A valine ends the chain of our target, a 2Fe-2S ferredoxin-type domain-containing protein from Flavobacteriales. It follows two aspartates, offering a greasy side chain and backbone hydrogen-bonding groups in an acidic neighbourhood.

The target sequence: MSDTKTTLTILVDEETHVIEMKPKQSVLEAALKNEIDAPYSCQGGVCSTCIARITEGKATMANNQILTDGEIAEGLILTCQAHPTTPTISIDYDDV

The starting binder, a nanobody: EVQLVESGGGLVQAGGSLRLSCVASGISSKMKHAAWYRQPPGNERDWVATIAISRSHYADSVKGRFTVSRDNAKNTLYLQMNSLEPEDTATYYCWDVRKKIWGQGTLVTVSS

Co-folded model of the target and the binder:
């Protein structure tokens, strides 16, 4: 079992939330488990309803059939597929 | 309470066009982030298009034929559907991504 935790900061609907998550969770899963009202639909990487922008840190996506390379370079992620690779990560649902 | 009402569906011949509307009403009815889905007869509801704050995305099957747009002053989401094919036959739903609210649906039938 891993004690590794990532600090996740979420900006959504002009409110900032700070939670801890495990890198094995997706960003969306962590947000929902902490009762943060994050947007989603498919949870499979085949739509863009869970889109957000990374403002600090890095993440990888298990599946992405929607975002272009340019959008990824801007920092956009599908939070249902995104897993942090840094000890802290900040995301912004309001800048997409 | 917020309600979404779709309209503009109907019967159209293949190659034709339709424009769907989704009007949001109620307190805090702005649709900052919204989507269109469709449910073909006897099938699951499929994602069609999303309009976020500054960008839009489309399913591969509709790219180049469908355009999503929004008129914030009217709290209305639009889907312009061109070059319709029989495979586009479905009930079309709008979805408010932030409030997680579905509309009631509007039927589009594309005949060959």

Numbering runs sequentially along each chain, without an antibody scheme. Every structure and every effect on binding here is a computational judgement, and none is measured.

At the start, the binder's CDR2 loop meets that terminal valine, V96, and the target's helical residues E71 and E74. CDR3 faces target D13, D37 and P39, while framework W47 rests against target V46, C47 and I66. Each candidate is built from, and compared with, the best design so far, which we call the template.

## Candidate 1: V97→E

Binder V97, in CDR3, lies against target P39 and T49. What should we expect of V97→E? Probably diminished binding, so the template stays.

The glutamate keeps T49 but loses P39, and binder H33 also leaves T49. In this setting, the lost packing may outweigh the new contacts that binder R98 makes with target V12 and D13.

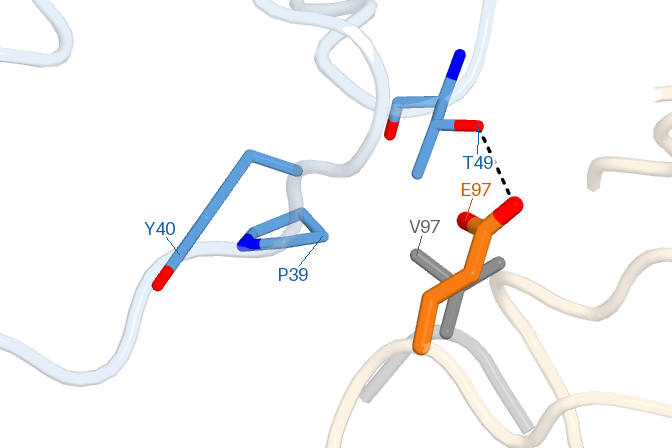
Binder V97→E, with the old side chain gray, the new one orange, and target P39, Y40 and T49 blue. The close-ups each come from a single predicted structure, whose polar contacts are dashed; the text goes by what most predictions agree on, which may be fewer bonds.

## Candidate 2: H57→L and V97→Q

Binder H57 hydrogen-bonds to target S48 and E71 and touches I66, while V97 meets target P39 and T49. Is the binder worse after H57→L and V97→Q? Yes, it is predicted to bind far worse.

No reliable bound arrangement emerges. Leucine cannot make histidine's side-chain hydrogen bonds, a plausible cost, although either replacement could be responsible.

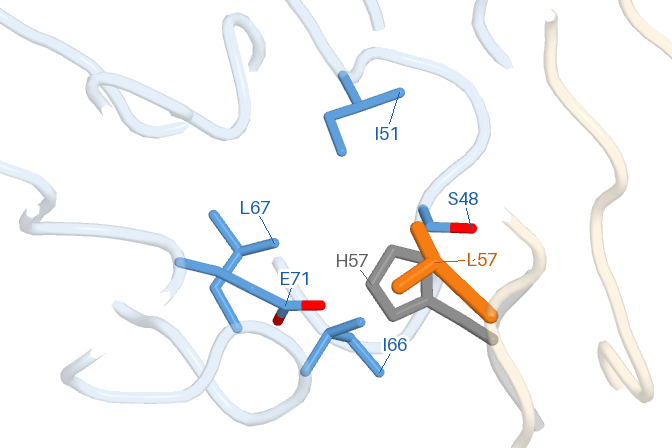
Binder H57→L with target S48, I66 and E71.

## Candidate 3: T50→F and S54→K

In CDR2, T50 only grazes target S48 and T49, and S54 hydrogen-bonds to the backbone of target V96. How does T50→F with S54→K stack up against the template? Ahead in predicted binding, and it becomes the new template.

F50 settles against target T49 and I51. K54 keeps the backbone pairing with V96 and forms a salt bridge to target D95, despite the target's positive R53 nearby. Filling a gap and pairing a charge may both help.

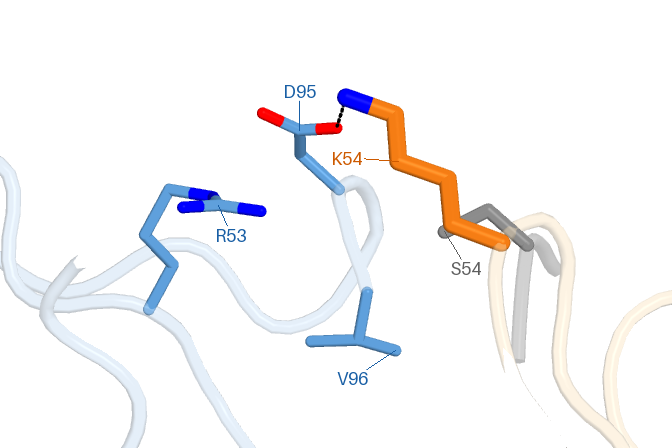
Binder S54→K with target R53, D95 and V96.

## Candidate 4: H33→Y and R55→H

H33, in CDR1, now touches target D94. R55, in CDR2, forms salt bridges with target E71 and E74, beside L76 and R53. Is the candidate with H33→Y and R55→H worse at binding? No, it is computed to be about equivalent, and the template is retained.

Y33 hydrogen-bonds to the backbone of target D94 and touches V96, while H55 hydrogen-bonds to both glutamates. These bonds may make up for the lost salt bridges.

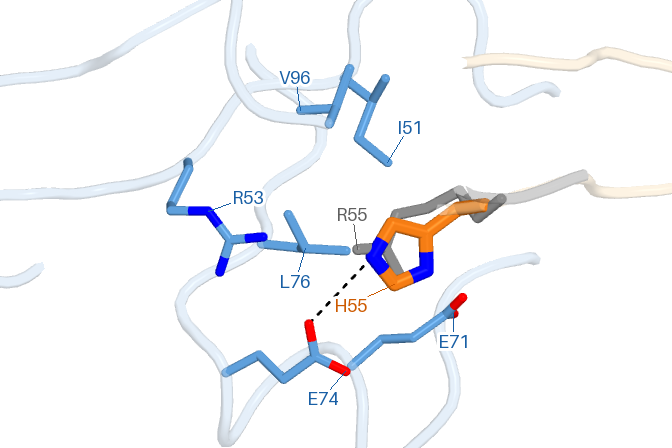
Binder R55→H with target R53, E71, E74 and L76.

## Candidate 5: H33→I and R55→K

Again we have binder H33 against target D94, and R55 bridging to target E71 and E74. What is the likely result of H33→I with R55→K? Weaker predicted binding.

I33 touches target V96 instead of D94. K55 keeps the bridge to E74 but merely leans on E71. Lysine's compact charged tip may span the glutamates less well than arginine's broad one, though the isoleucine could share the blame.

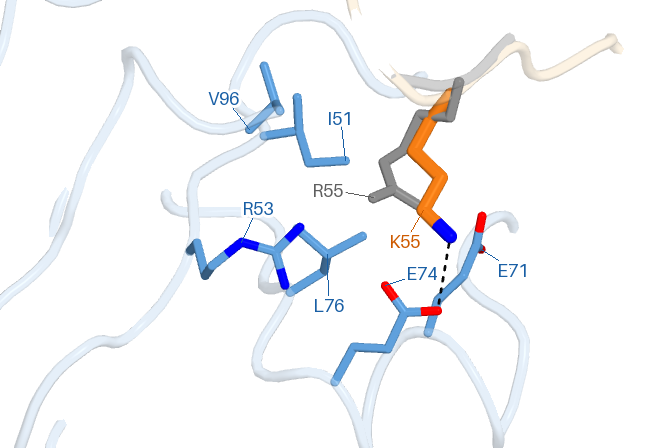
Binder R55→K with target E71, E74 and L76.

## Candidate 6: H33→F and I53→T

Binder H33 rests on target D94, and I53, in CDR2, just brushes target D94 and V96. Do H33→F and I53→T make a worse binder? No, it is predicted to bind better, and both replacements enter the template.

F33 lies against D94 and V96, and T53 hydrogen-bonds to the backbone of V96. A ring for packing and a small polar residue for the backbone plausibly suit the target's tail, but we cannot separate their effects.

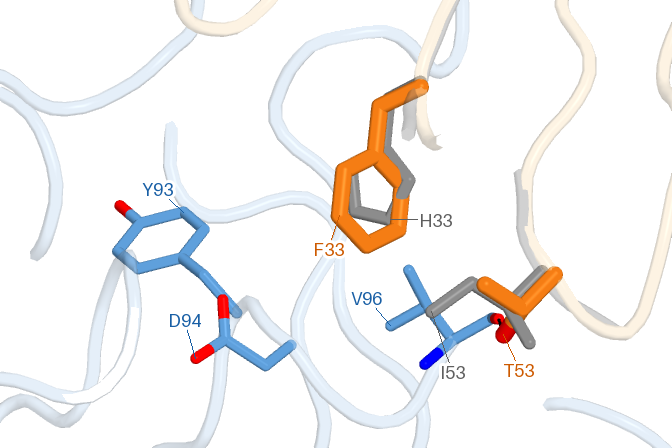
Binder H33→F and I53→T with target Y93, D94 and V96.

## Candidate 7: V97→E

In the present template, binder V97 touches target P39. Where does V97→E stand against this template? Ahead of it in modelled binding, so the replacement is carried forward.

E97 holds on to P39, although it sits near the target's negative D37. Elsewhere, binder K32 gains salt bridges to target D13 and D94, and F33 shifts from target D94 to P39. The benefit seems indirect, arising from rearranged neighbours. The same replacement hurt in the starting design, so its effect depends on the surrounding sequence.

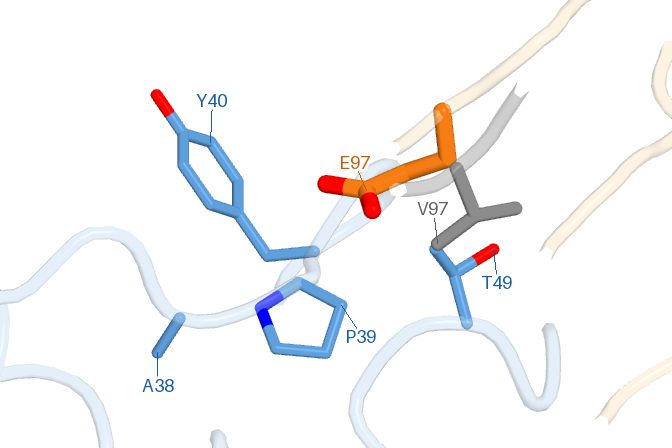
Binder V97→E with target A38, P39, Y40 and T49.

## Candidate 8: K54→L

Binder K54 bridges to target D95 and pairs backbones with V96. Is the K54→L candidate worse at binding than the template? Yes, far worse in the prediction.

The binder can no longer be placed with confidence. Leucine has no charge to offer D95, which suggests that the salt bridge matters.

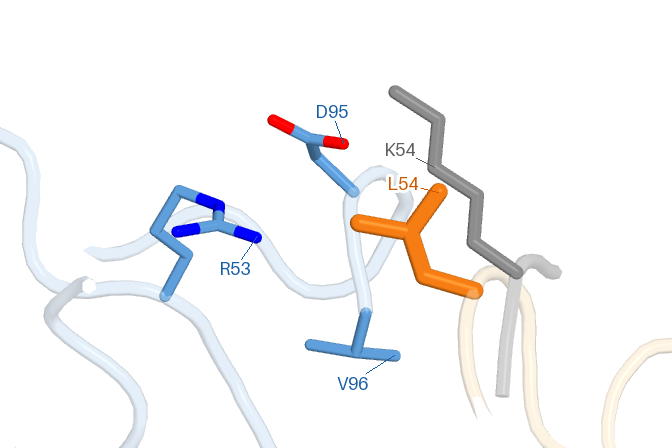
Binder K54→L with target R53, D95 and V96.

## Candidate 9: K54→D and R55→K

Binder K54 pairs with target D95, and R55 with target E71 and E74. What outcome do we expect from K54→D and R55→K? Probably greatly diminished binding.

The complex is too uncertain to read contacts from. Aspartate would set a negative charge beside D95, presumably turning attraction into repulsion, and the lysine may add its own cost.

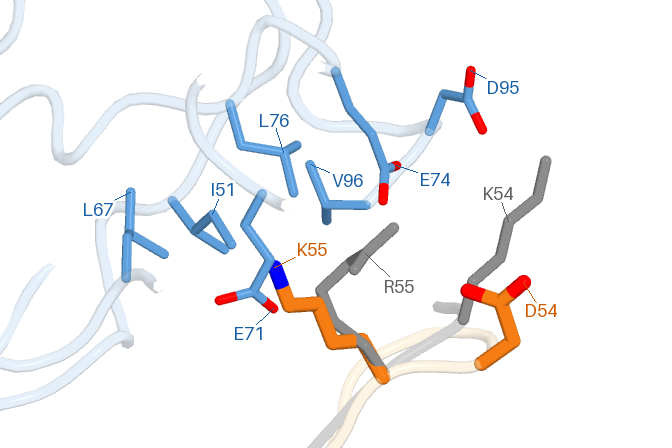
Binder K54→D and R55→K, laid onto the earlier design's pose, with target E71, E74, D95 and V96.

## Candidate 10: K32→R and E97→L

K32, in CDR1, bridges to target D13 and D94, while E97 touches target P39. Is the binder worse after K32→R and E97→L? Yes, its computed binding is weaker.

L97 lies against target P39 and T49, but R32 only skims target E14 and D94. The added packing apparently fails to repay the lost salt bridges, which either replacement could have disturbed.

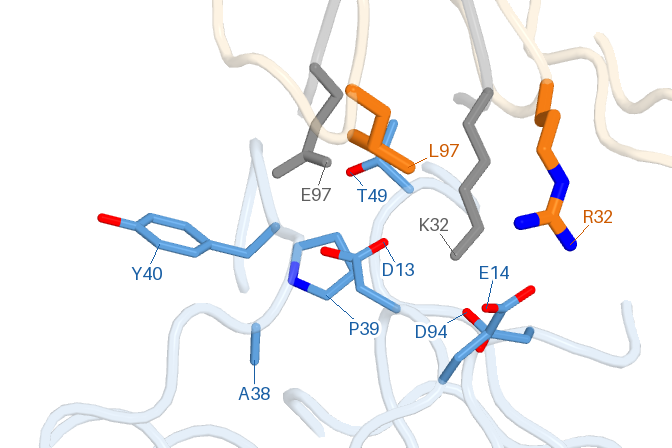
Binder K32→R and E97→L with target D13, E14, P39, T49 and D94.

## Candidate 11: F50→P

Binder F50 sits against target S48 and T49. How does F50→P compare with the template? It falls far behind in predicted binding.

No trustworthy placement results. Proline removes the aromatic ring and a backbone hydrogen-bond donor, so it may both leave a gap and distort the strand leading into the loop.

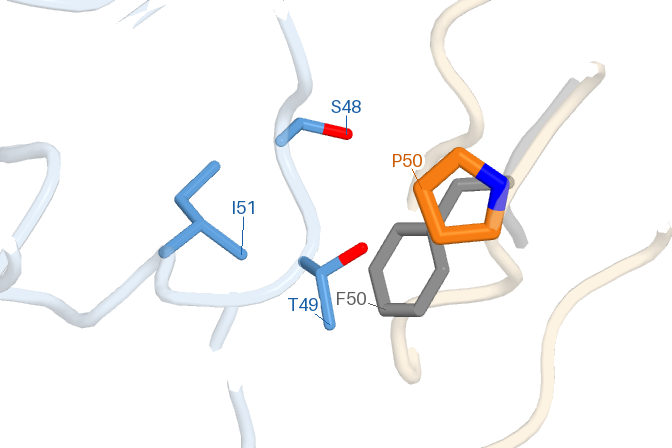
Binder F50→P with target S48, T49 and I51.

## Candidate 12: R98→K and K100→M

In CDR3, R98 bridges to target D13 and D37, and K100 also pairs with D37. Does the candidate with R98→K and K100→M bind less well? Yes, by a large predicted margin.

K98 keeps only D13, M100 finds no lasting partner, and binder K32 loses its salt bridges. A likely reading is that this acidic patch needs positive partners, and target D37 is left without them.

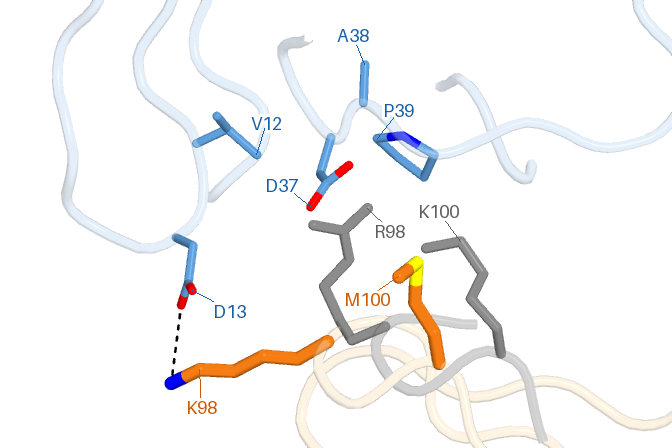
Binder R98→K and K100→M with target D13, D37 and P39.

## Candidate 13: R55→W and K100→N

Binder R55 pairs with target E71 and E74, and K100 with target D37. What is the expected effect of R55→W with K100→N? Probably reduced binding.

W55 lies across target E71, E74, L76 and V96 and keeps the backbone pairing with V96. N100 makes no stable contact, and binder K32 loses its bridges, though R98 gains one to target D94. Tryptophan's broad surface may only partly offset the lost charge pairing.

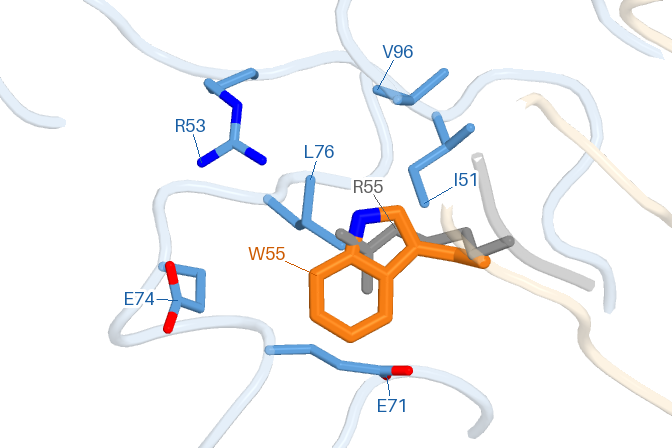
Binder R55→W with target E71, E74, L76 and V96.

## Candidate 14: K32→R and R55→K

Binder K32 reaches target D13 and D94, while R55 reaches target E71, E74 and V96. Do K32→R and R55→K leave us with a worse binder? Yes, it is modelled as far worse.

There is no dependable structure to explain why. Both replacements preserve charge, so side-chain length and shape seem to matter at one or both positions.

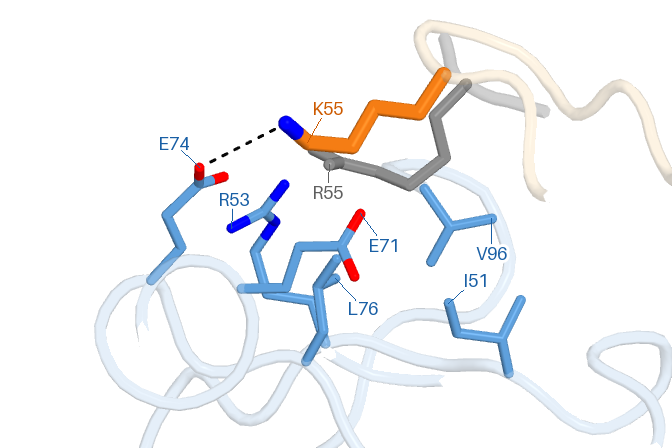
Binder R55→K with target E71, E74 and V96.

## Candidate 15: K54→Y and E97→M

Binder K54 bridges to target D95, and E97 touches target P39 near D37. How does K54→Y with E97→M measure up to the template? Far behind it in computed binding.

Y54 rests on target D95 and V96 without a salt bridge. M97 keeps P39, but binder K32 loses its bridges. Once more, packing appears a poor substitute for paired charges.

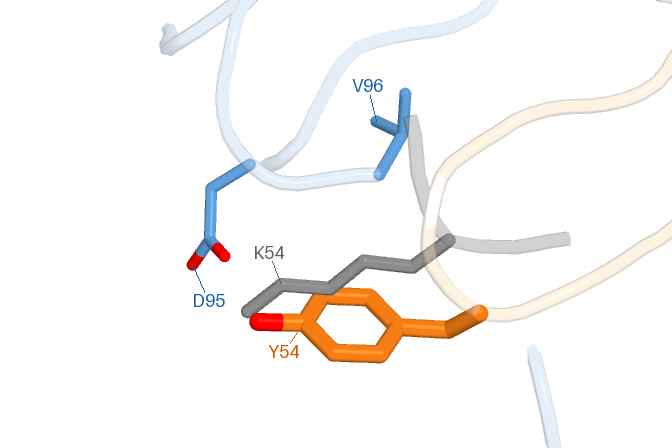
Binder K54→Y with target D95 and V96.

## Candidate 16: F50→L and R55→K

Binder F50 covers target S48 and T49, and R55 engages target E71 and E74. Is the candidate with F50→L and R55→K the weaker binder? Yes, it is predicted to be much weaker.

Its position on the target is unresolved. Leucine may fill the space less well than a ring, but every candidate carrying R55→K has lost ground, and neither replacement is tested alone.

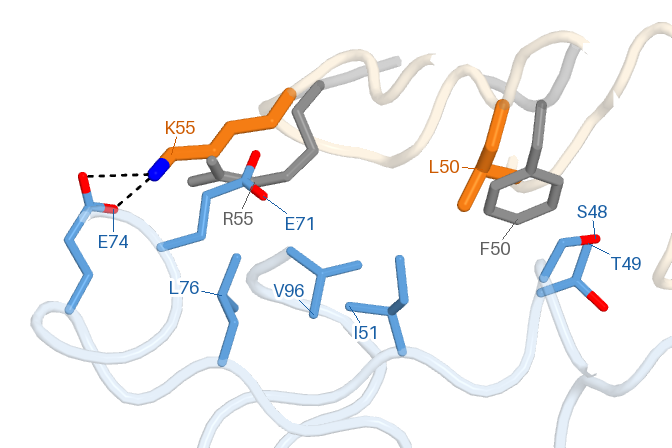
Binder F50→L and R55→K with target S48, T49, E71 and E74.

## Candidate 17: H57→P

H57, in CDR2, hydrogen-bonds to target S48 and E71 and lies against I66. What should H57→P do to binding? Probably diminish it greatly.

P57 touches only S48, with no hydrogen bonds. Histidine seems suited to this partly polar, partly greasy spot, although proline's backbone constraint may also contribute to the loss.

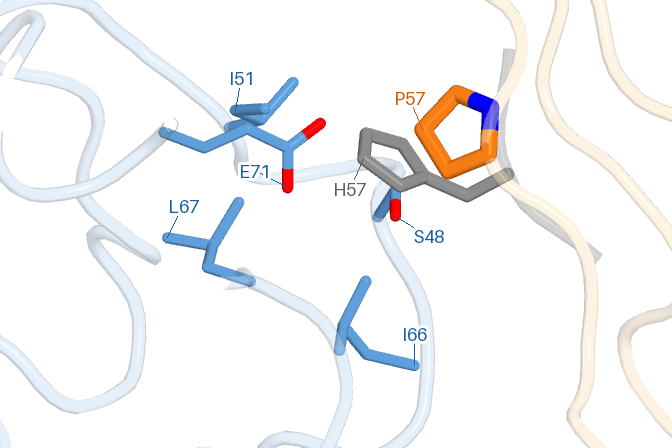
Binder H57→P with target S48, I66 and E71.

## What the target wants

The best design overall is candidate 7, which carries H33→F, T50→F, I53→T, S54→K and V97→E. It is predicted to bind far better than the start, with a confidently modelled interface.

Its sequence: EVQLVESGGGLVQAGGSLRLSCVASGISSKMKFAAWYRQPPGNERDWVAFIATKRSHYADSVKGRFTVSRDNAKNTLYLQMNSLEPEDTATYYCWDERKKIWGQGTLVTVSS

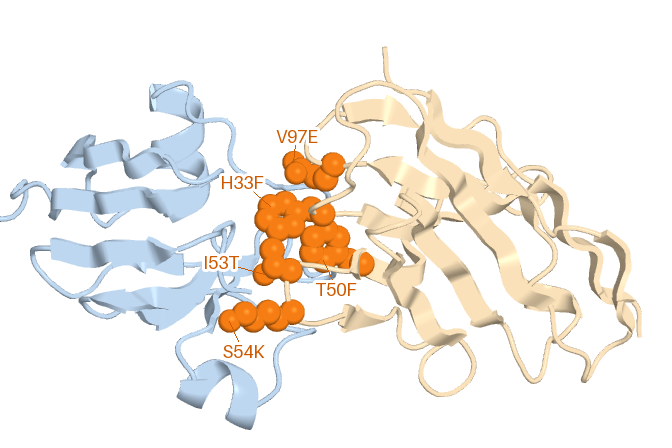
The whole final complex, with the target pale blue, the binder pale orange, and side chains that differ from the start as orange spheres.

The predictions favor positive side chains placed against the target's acids: binder K32 at D13 and D94, K54 at D95, R55 at E71 and E74, and R98 and K100 at D37. They also favor hydrogen bonds from binder T53, K54 and R55 to the backbone of the target's tail, and from binder H57 to target S48 and E71. Aromatic rings supply packing, with binder F33 on target P39, W47 on target C47 and I66, and F50 on target S48 and T49.

They argue against proline at binder positions 50 and 57 and against giving up the positive charge at 54. Swapping lysine and arginine is not a safe assumption either, though that evidence comes from paired replacements. Glutamate at binder position 97 is favored only after the CDR1 and CDR2 changes, so a replacement rejected on one template can deserve another look on the next.